The target is ferritin from the Bacteroidota/Chlorobiota group.

Target sequence: MISKKIESAINDQILLEELSSRVYLAMASWCEVQGLQGVANFLYKHSDEERMHQLKLIRYLNDREGYAELQALPKPEIKCKDIEELFTQVLKHEQLVSKKINDLVDMSLEEKDHATFNFLQWFVSEQIEEESLVNNILAKIKLAGDSKMGKFHVDNFLASLDD

Starting binder sequence: NDNDPTDPTSPAGILARLRIQLFYLAALFMNDAEEIDDLYVDVDDAAFAGKGLTAAQKARTRAVLERLVRDYPDNRATIEQVIATLNRL

The predicted pose of the binder on its target:
């Protein structure tokens, strides 16, 4: 049985992953309006991956006899002028997720909750890969520049990641 | 009971609501995530300690929320609900 403190923090993480999925879905829809179907498809897939993370946390909490209490979600607001700003926001968001995962790891070590510490290592590794991917995407966007041809190349690059 | 976080009318319950509201805003307003998370940490620390927010913490939180109302007009109602929660403290 996990502590109430860790149960609360995992519930916060479940909520964060659910919000991530919803915001990435809204971003995907925005990219379709911009005519960037390759970018949109990447973000749809990324939204689904965040839902997988949410479910992984829910199942773990249930395995430890905790309760996953889902919350109402606010409306996402897409505030960006282009895909460079969009992926800058994605990077900031993934950095927040990484910070919260690391906070959970610290909490599990403080409480000597070895099961939670072990469970969280999957997320620690996942966040390294997530931040690296987004940084690589941003690097490609910056190299492509502001032209229509550059946007076309970035869209194709992101389409090639859609497996 | 002032210290019952499950009582939505108690100081502890109002603080618990503010905590979750700030968590939402940090996740939602990605360009401002670090600044909003700092406010969340203040509230979370206070809730854990069984204490209220200081006047300085309330003033800073209010100042940030009022800026966010201007910066995120599509979410004005949501942010104003957070300000209303803060006003009850």
């Amino acid at each position: 049985m996990i502590s109430k403190k860790i149960e609360s923090a995992i519930n916060d993480q479940i909520l964060l992953e659910e919000l991530s999925s919803r915001v990435y879905l809204a971003m995907a829809s925005w990219c379709e309006v911009q005519g960037l179907q390759g970018v949109a498809n990447f973000l749809y897939k990324h939204s689904d991956e965040e839902r997988m993370h949410q479910l992984k946390l829910i199942r773990y909490l249930n395995d430890r006899e905790g309760y996953a209490e889902l919350q109402a979600l606010p409306k996402p607001e897409i505030k960006c002028k282009d895909i460079e700003e969009l992926f800058t926001q994605v990077l900031k968001h993934e950095q927040l997720v990484s910070k919260k995962i690391n906070d959970l790891v610290d909490m599990s070590l403080e409480e000597k909750d070895h099961a939670t510490f072990n469970f969280l290592q999957w997320f620690v590794s996942e966040q390294i890969e997530e931040e690296s991917l987004v940084n690589n995407i941003l690097a490609k966007i910056k190299l492509a520049g502001d032209s229509k041809m550059g946007k076309f190349h970035v869209d194709n690059f992101l389409a090639s990641l859609d497996d | 009971n002032d210290n019952d976080p499950t009582d939505p009318t108690s100081p502890a319950g109002i603080l618990a609501r503010l905590r979750i509201q700030l968590f939402y805003l940090a996740a939602l307003f990605m360009n401002d995530a670090e600044e909003i998370d700092d406010l969340y940490v203040d509230v979370d620390d206070a809730a854990f300690a069984g204490k209220g927010l200081t006047a300085a913490q309330k003033a800073r939180t209010r100042a940030v929320l009022e800026r966010l109302v201007r910066d995120y007009p599509d979410n004005r109602a949501t942010i104003e609900q957070v300000i209303a929660t803060l006003n009850r403290l």

All structures and binding outcomes here are computational estimates, and none has been measured.

## Mutant 1: R19Y

In a word, the prediction for R19Y is neutral. On binder helix 1, R19 makes a salt bridge with target D12, whereas tyrosine hydrogen-bonds to target D103, and several other contacts shift. The trade seems to be even, and the starting design remains the current lead.

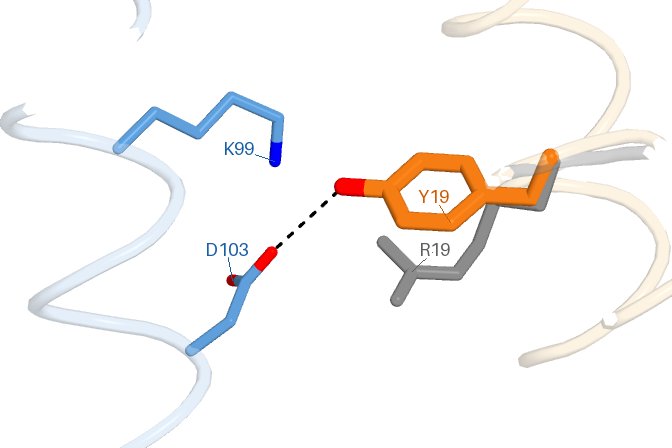
R19Y, with the old binder laid onto the new pose, showing the old side chain in gray, the new in orange, and target K99 and D103 in blue. In every panel, a dashed line is a polar contact in that particular model; the text counts only contacts that most of the models share.

## Mutant 2: F23Y

Swapping in F23Y is expected to leave an equally good binder. F23, also on helix 1, lies against target D12, L15, L16 and K100. Tyrosine adds a hydrogen bond to the D12 backbone but loses L15, perhaps cancelling the gain. The mutation is not kept.

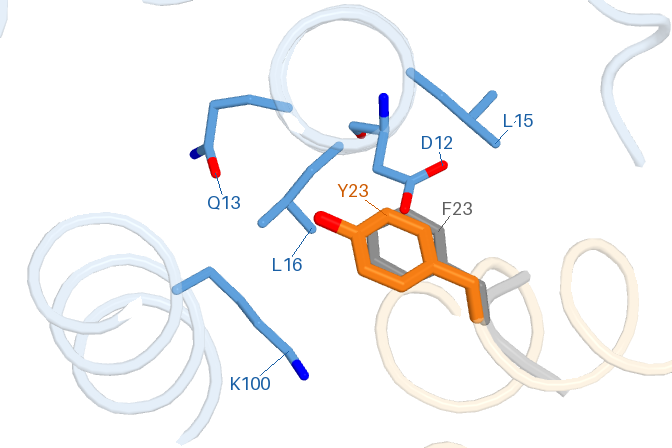
F23Y beside target D12, Q13, L15, L16 and K100.

## Mutant 3: L28F

The binder bearing L28F is predicted to engage ferritin less tightly than the current lead. L28 on helix 1 rests against the target loop prolines P74 and P76. The mutant cannot be placed reliably, so I can only suspect that the ring fits poorly there.

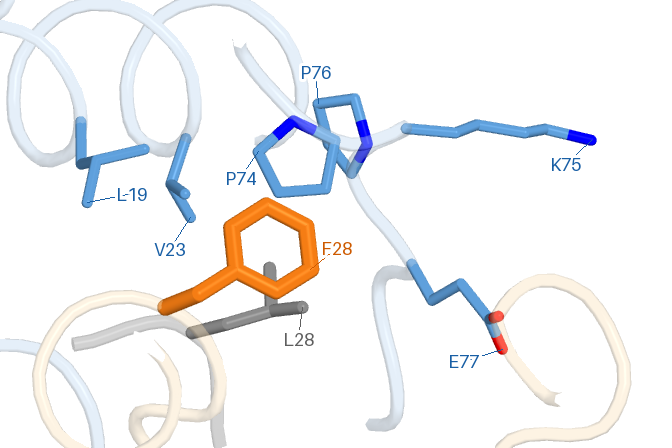
L28F with target L19, V23 and P74 to E77.

## Mutant 4: A33L

Per the model, A33L probably lowers affinity by a wide margin. A33 on binder helix 2 just grazes target L96, and with leucine no dependable binding arrangement emerges. My inference is that the gap has room for a methyl group and little more.

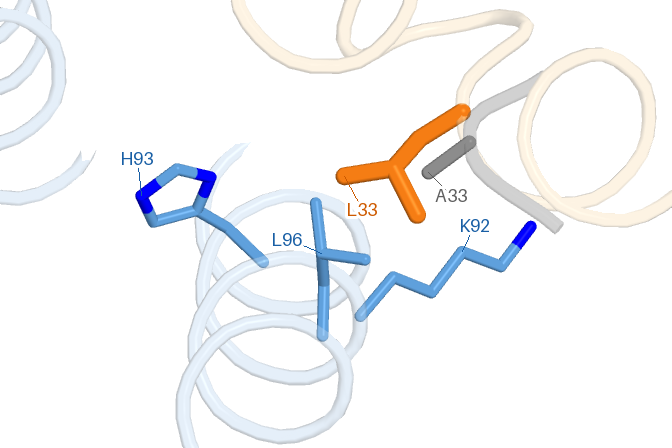
A33L near target K92, H93 and L96.

## Mutant 5: Y72K

Carrying Y72K, the binder is modelled as weaker than the current lead. Y72, in a binder loop, leans on target E77 and K79. Lysine replaces a broad ring with a flexible, charged chain, but the mutant's placement is too uncertain for contacts to explain the loss.

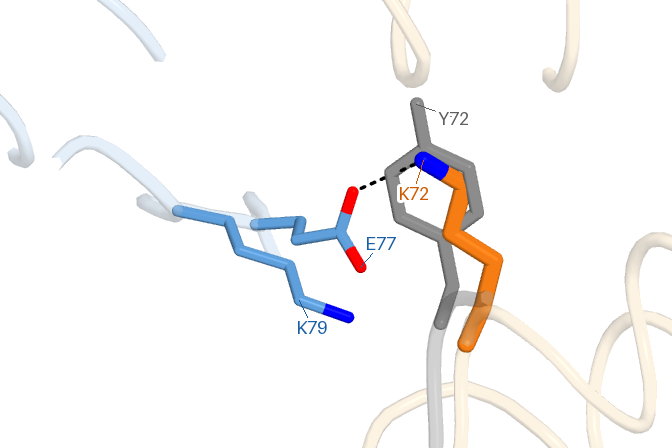
Y72K beside target E77 and K79.

## Mutant 6: L28P

My one-word summary of the L28P prediction is worse. The leucine that meets target P74 and P76 is gone again, and again no reliable complex results. Proline may also distort helix 1, since it lacks a backbone amide hydrogen. Together with L28F, this suggests that leucine's shape suits the site.

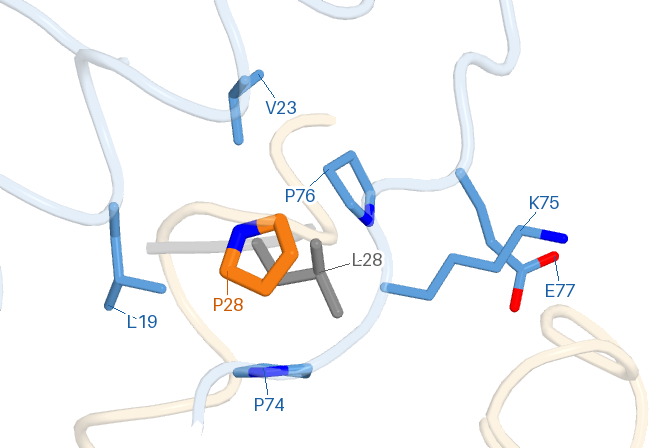
L28P with target L19, V23 and P74 to E77.

## Mutant 7: K51D

Introducing K51D leaves predicted binding about where it is. Neither lysine nor aspartate makes a lasting target contact from this binder loop, which probably explains why reversing the charge matters so little. The starting design still leads.

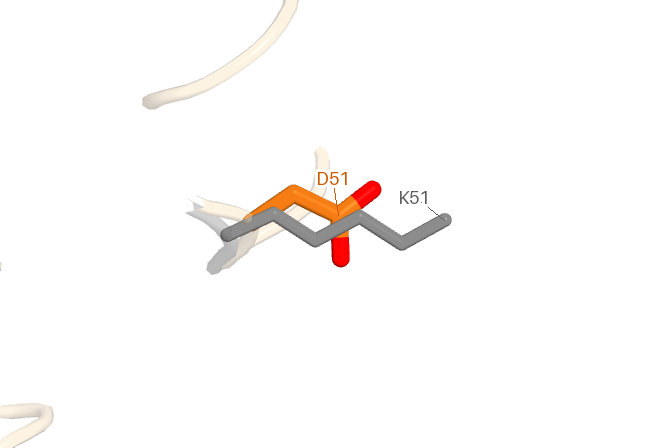
K51D, with no target residue close enough to be drawn.

## Mutant 8: Y24W

With Y24W, the binder is predicted to hold ferritin more tightly than the current lead does. Binder Y24, on helix 1, touches target L15 and Q71 and hydrogen-bonds to the backbone of A72. Tryptophan keeps that bond and lies against A72 and P74 instead. The larger indole plausibly covers this loop better while still offering a hydrogen-bond donor. Binder N75 also exchanges its bond to the target K75 backbone for contact with E77. Y24W is carried forward.

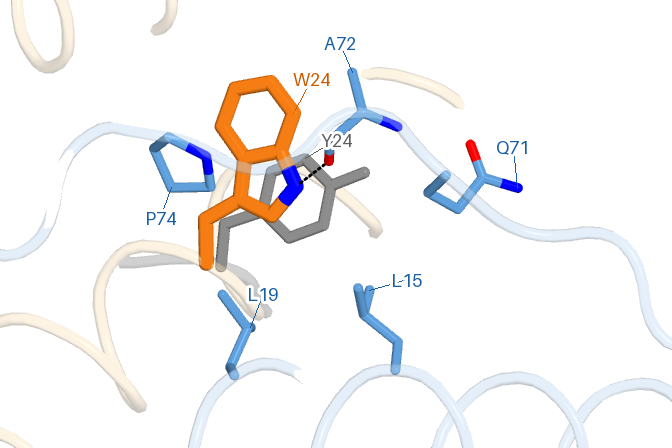
Y24W among target L15, L19, Q71, A72 and P74.

## Mutant 9: D37Y

According to the model, D37Y probably does not alter affinity. D37 on helix 2 touches target L96 and forms salt bridges with K99 and K100. Tyrosine lies along all three and hydrogen-bonds to target D103, which may compensate for the lost charge pairing. The current lead keeps D37.

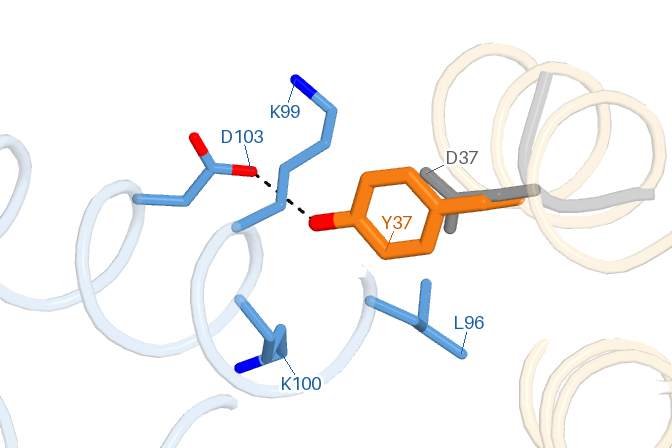
D37Y with target L96, K99, K100 and D103.

## Mutant 10: N31Q

Carrying N31Q, the binder is expected to be weaker than the current lead. In the loop after helix 1, N31 touches target Q89 and hydrogen-bonds to K92. Glutamine loses Q89 and bonds to K92 through its own backbone, while neighbouring binder M30 loses target M27. The extra methylene may carry the side-chain amide out of position.

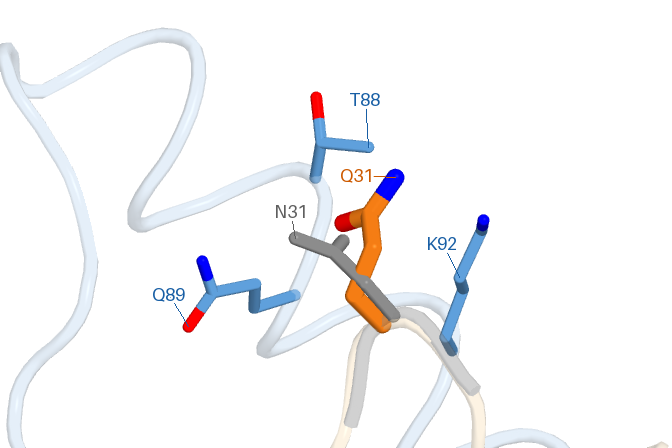
N31Q near target T88, Q89 and K92.

## Mutant 11: D44Q

Put briefly, the prediction for D44Q is far better. D44 on helix 2 has no persistent target contact, and glutamine only brushes target A9, D12 and M107. Elsewhere, binder R19 settles against target D12 and binder D37 against K100, while some loop contacts disappear. These small changes hardly explain so large a gain. I suspect that removing a negative charge near target D12 relieves repulsion, which can act without direct contact. D44Q joins Y24W in the current lead.

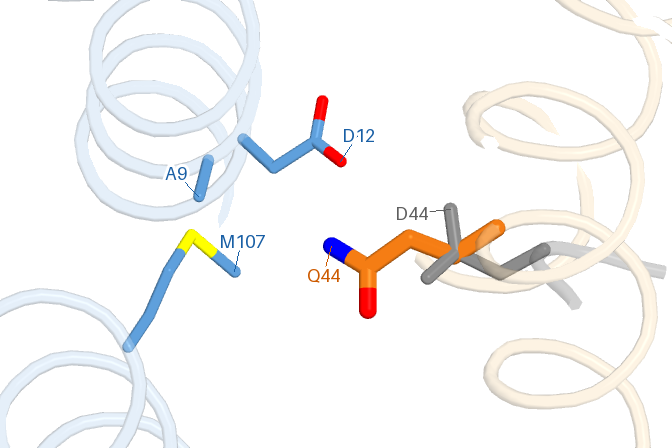
D44Q near target A9, D12 and M107.

## Mutant 12: F23L

Swapping in F23L is predicted to make a stronger binder. On helix 1, leucine retains the contacts with target D12, L15 and K100 and gives up L16. With tyrosine neutral here in the starting design, a plausible reading is that the site tolerates a ring but accommodates a smaller, branched side chain more comfortably. F23L is carried forward too.

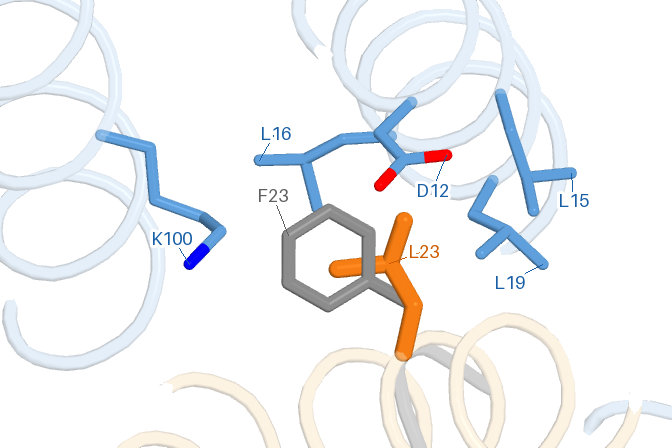
F23L among target D12, L15, L16, L19 and K100.

## Mutant 13: M30P

The M30P mutant is computed to engage ferritin about as tightly as the current lead. From the loop after helix 1, M30 reaches target V23, M27, Q89 and H93. Proline keeps the last two and adds K92. Its rigidity may make up for its shorter reach, but the mutation is not kept.

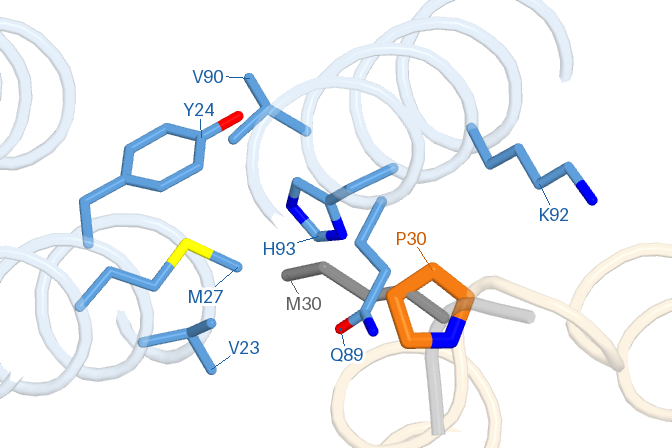
M30P with target V23, Y24, M27, Q89, V90, K92 and H93.

## Mutant 14: Y72R

The model suggests that Y72R leaves affinity much the same. In the current lead, this loop tyrosine rests only on target K79, and arginine puts a like charge near that lysine. The contacts do not explain why this is tolerated when Y72K is not, though the two are made in different backgrounds. Y72 stays.

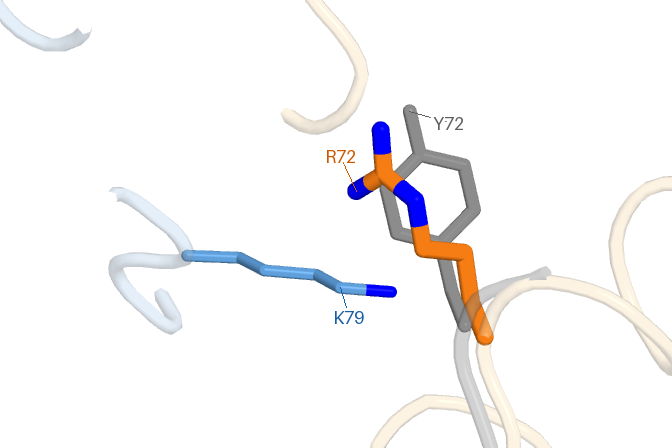
Y72R beside target K79.

## Mutant 15: Y40F

Carrying Y40F, the binder is predicted to be little different from the current lead. Y40 on helix 2 sits against target D12 and K100 and hydrogen-bonds to D12. Phenylalanine loses only that bond, so the hydroxyl appears dispensable. With nothing gained, Y40 remains.

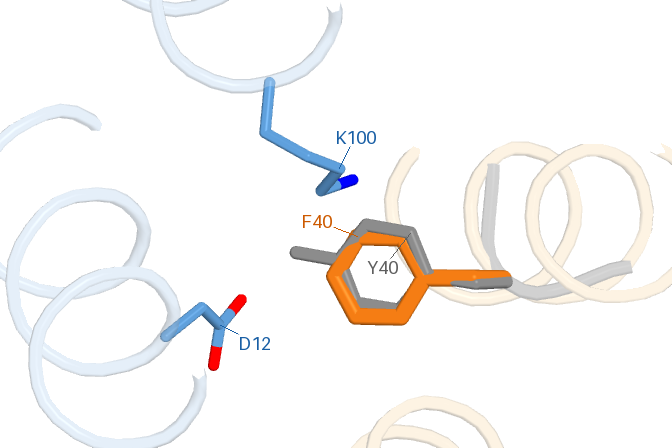
Y40F beside target D12 and K100.

## Mutant 16: Q44R

For Q44R, the computed verdict is neutral. Glutamine's light touch on target A9, D12 and M107 gives way to a salt bridge with D103, possibly offset by the nearby positive charge of K100. This fits the idea that being rid of aspartate is what counts at this helix 2 position. Q44 is retained.

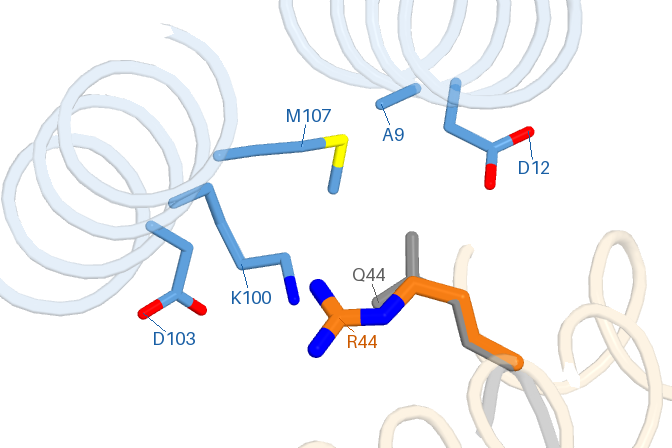
Q44R among target A9, D12, K100, D103 and M107.

## Mutant 17: F48Y

Substituting F48Y is expected to give an equally good binder. On helix 2, either ring meets target K5 and M107, and the added hydroxyl finds no new partner. The current lead is unchanged.

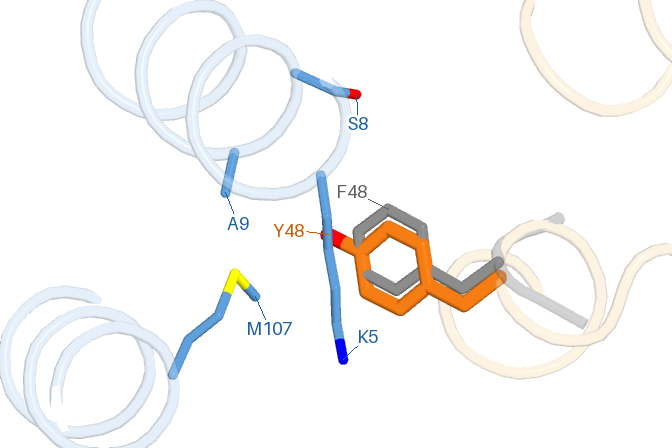
F48Y near target K5, S8, A9 and M107.

## The overall design

The best design combines F23L, Y24W and D44Q. It is predicted to bind far better than the start, and its interface is modelled with confidence.

Final binder sequence: NDNDPTDPTSPAGILARLRIQLLWLAALFMNDAEEIDDLYVDVQDAAFAGKGLTAAQKARTRAVLERLVRDYPDNRATIEQVIATLNRL

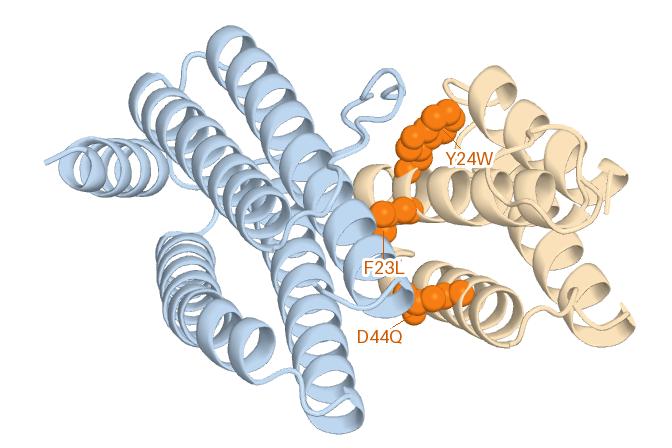
The final complex, with ferritin in pale blue, the binder in pale orange, and the side chains that differ from the start as orange spheres.

## What this target wants

The predictions favor a largely hydrophobic face on binder helix 1. That means leucine at 23 against target D12, L15 and K100, tryptophan at 24 covering target L19, A72 and P74 while bonding to the A72 backbone, and leucine at 28 against target P74 and P76. Further along, they favor asparagine at 31 for its bond to target K92, a small residue at 33 facing target L96, and glutamine or arginine at 44.

Binder R19, M30, D37, Y40 and F48 also line the interface, but each tolerates a replacement that preserves or trades its contacts. The choices to avoid, on these predictions, are aspartate at 44 and the bulk of leucine at 33 above all, followed by phenylalanine or proline at 28, glutamine at 31 and lysine at 72.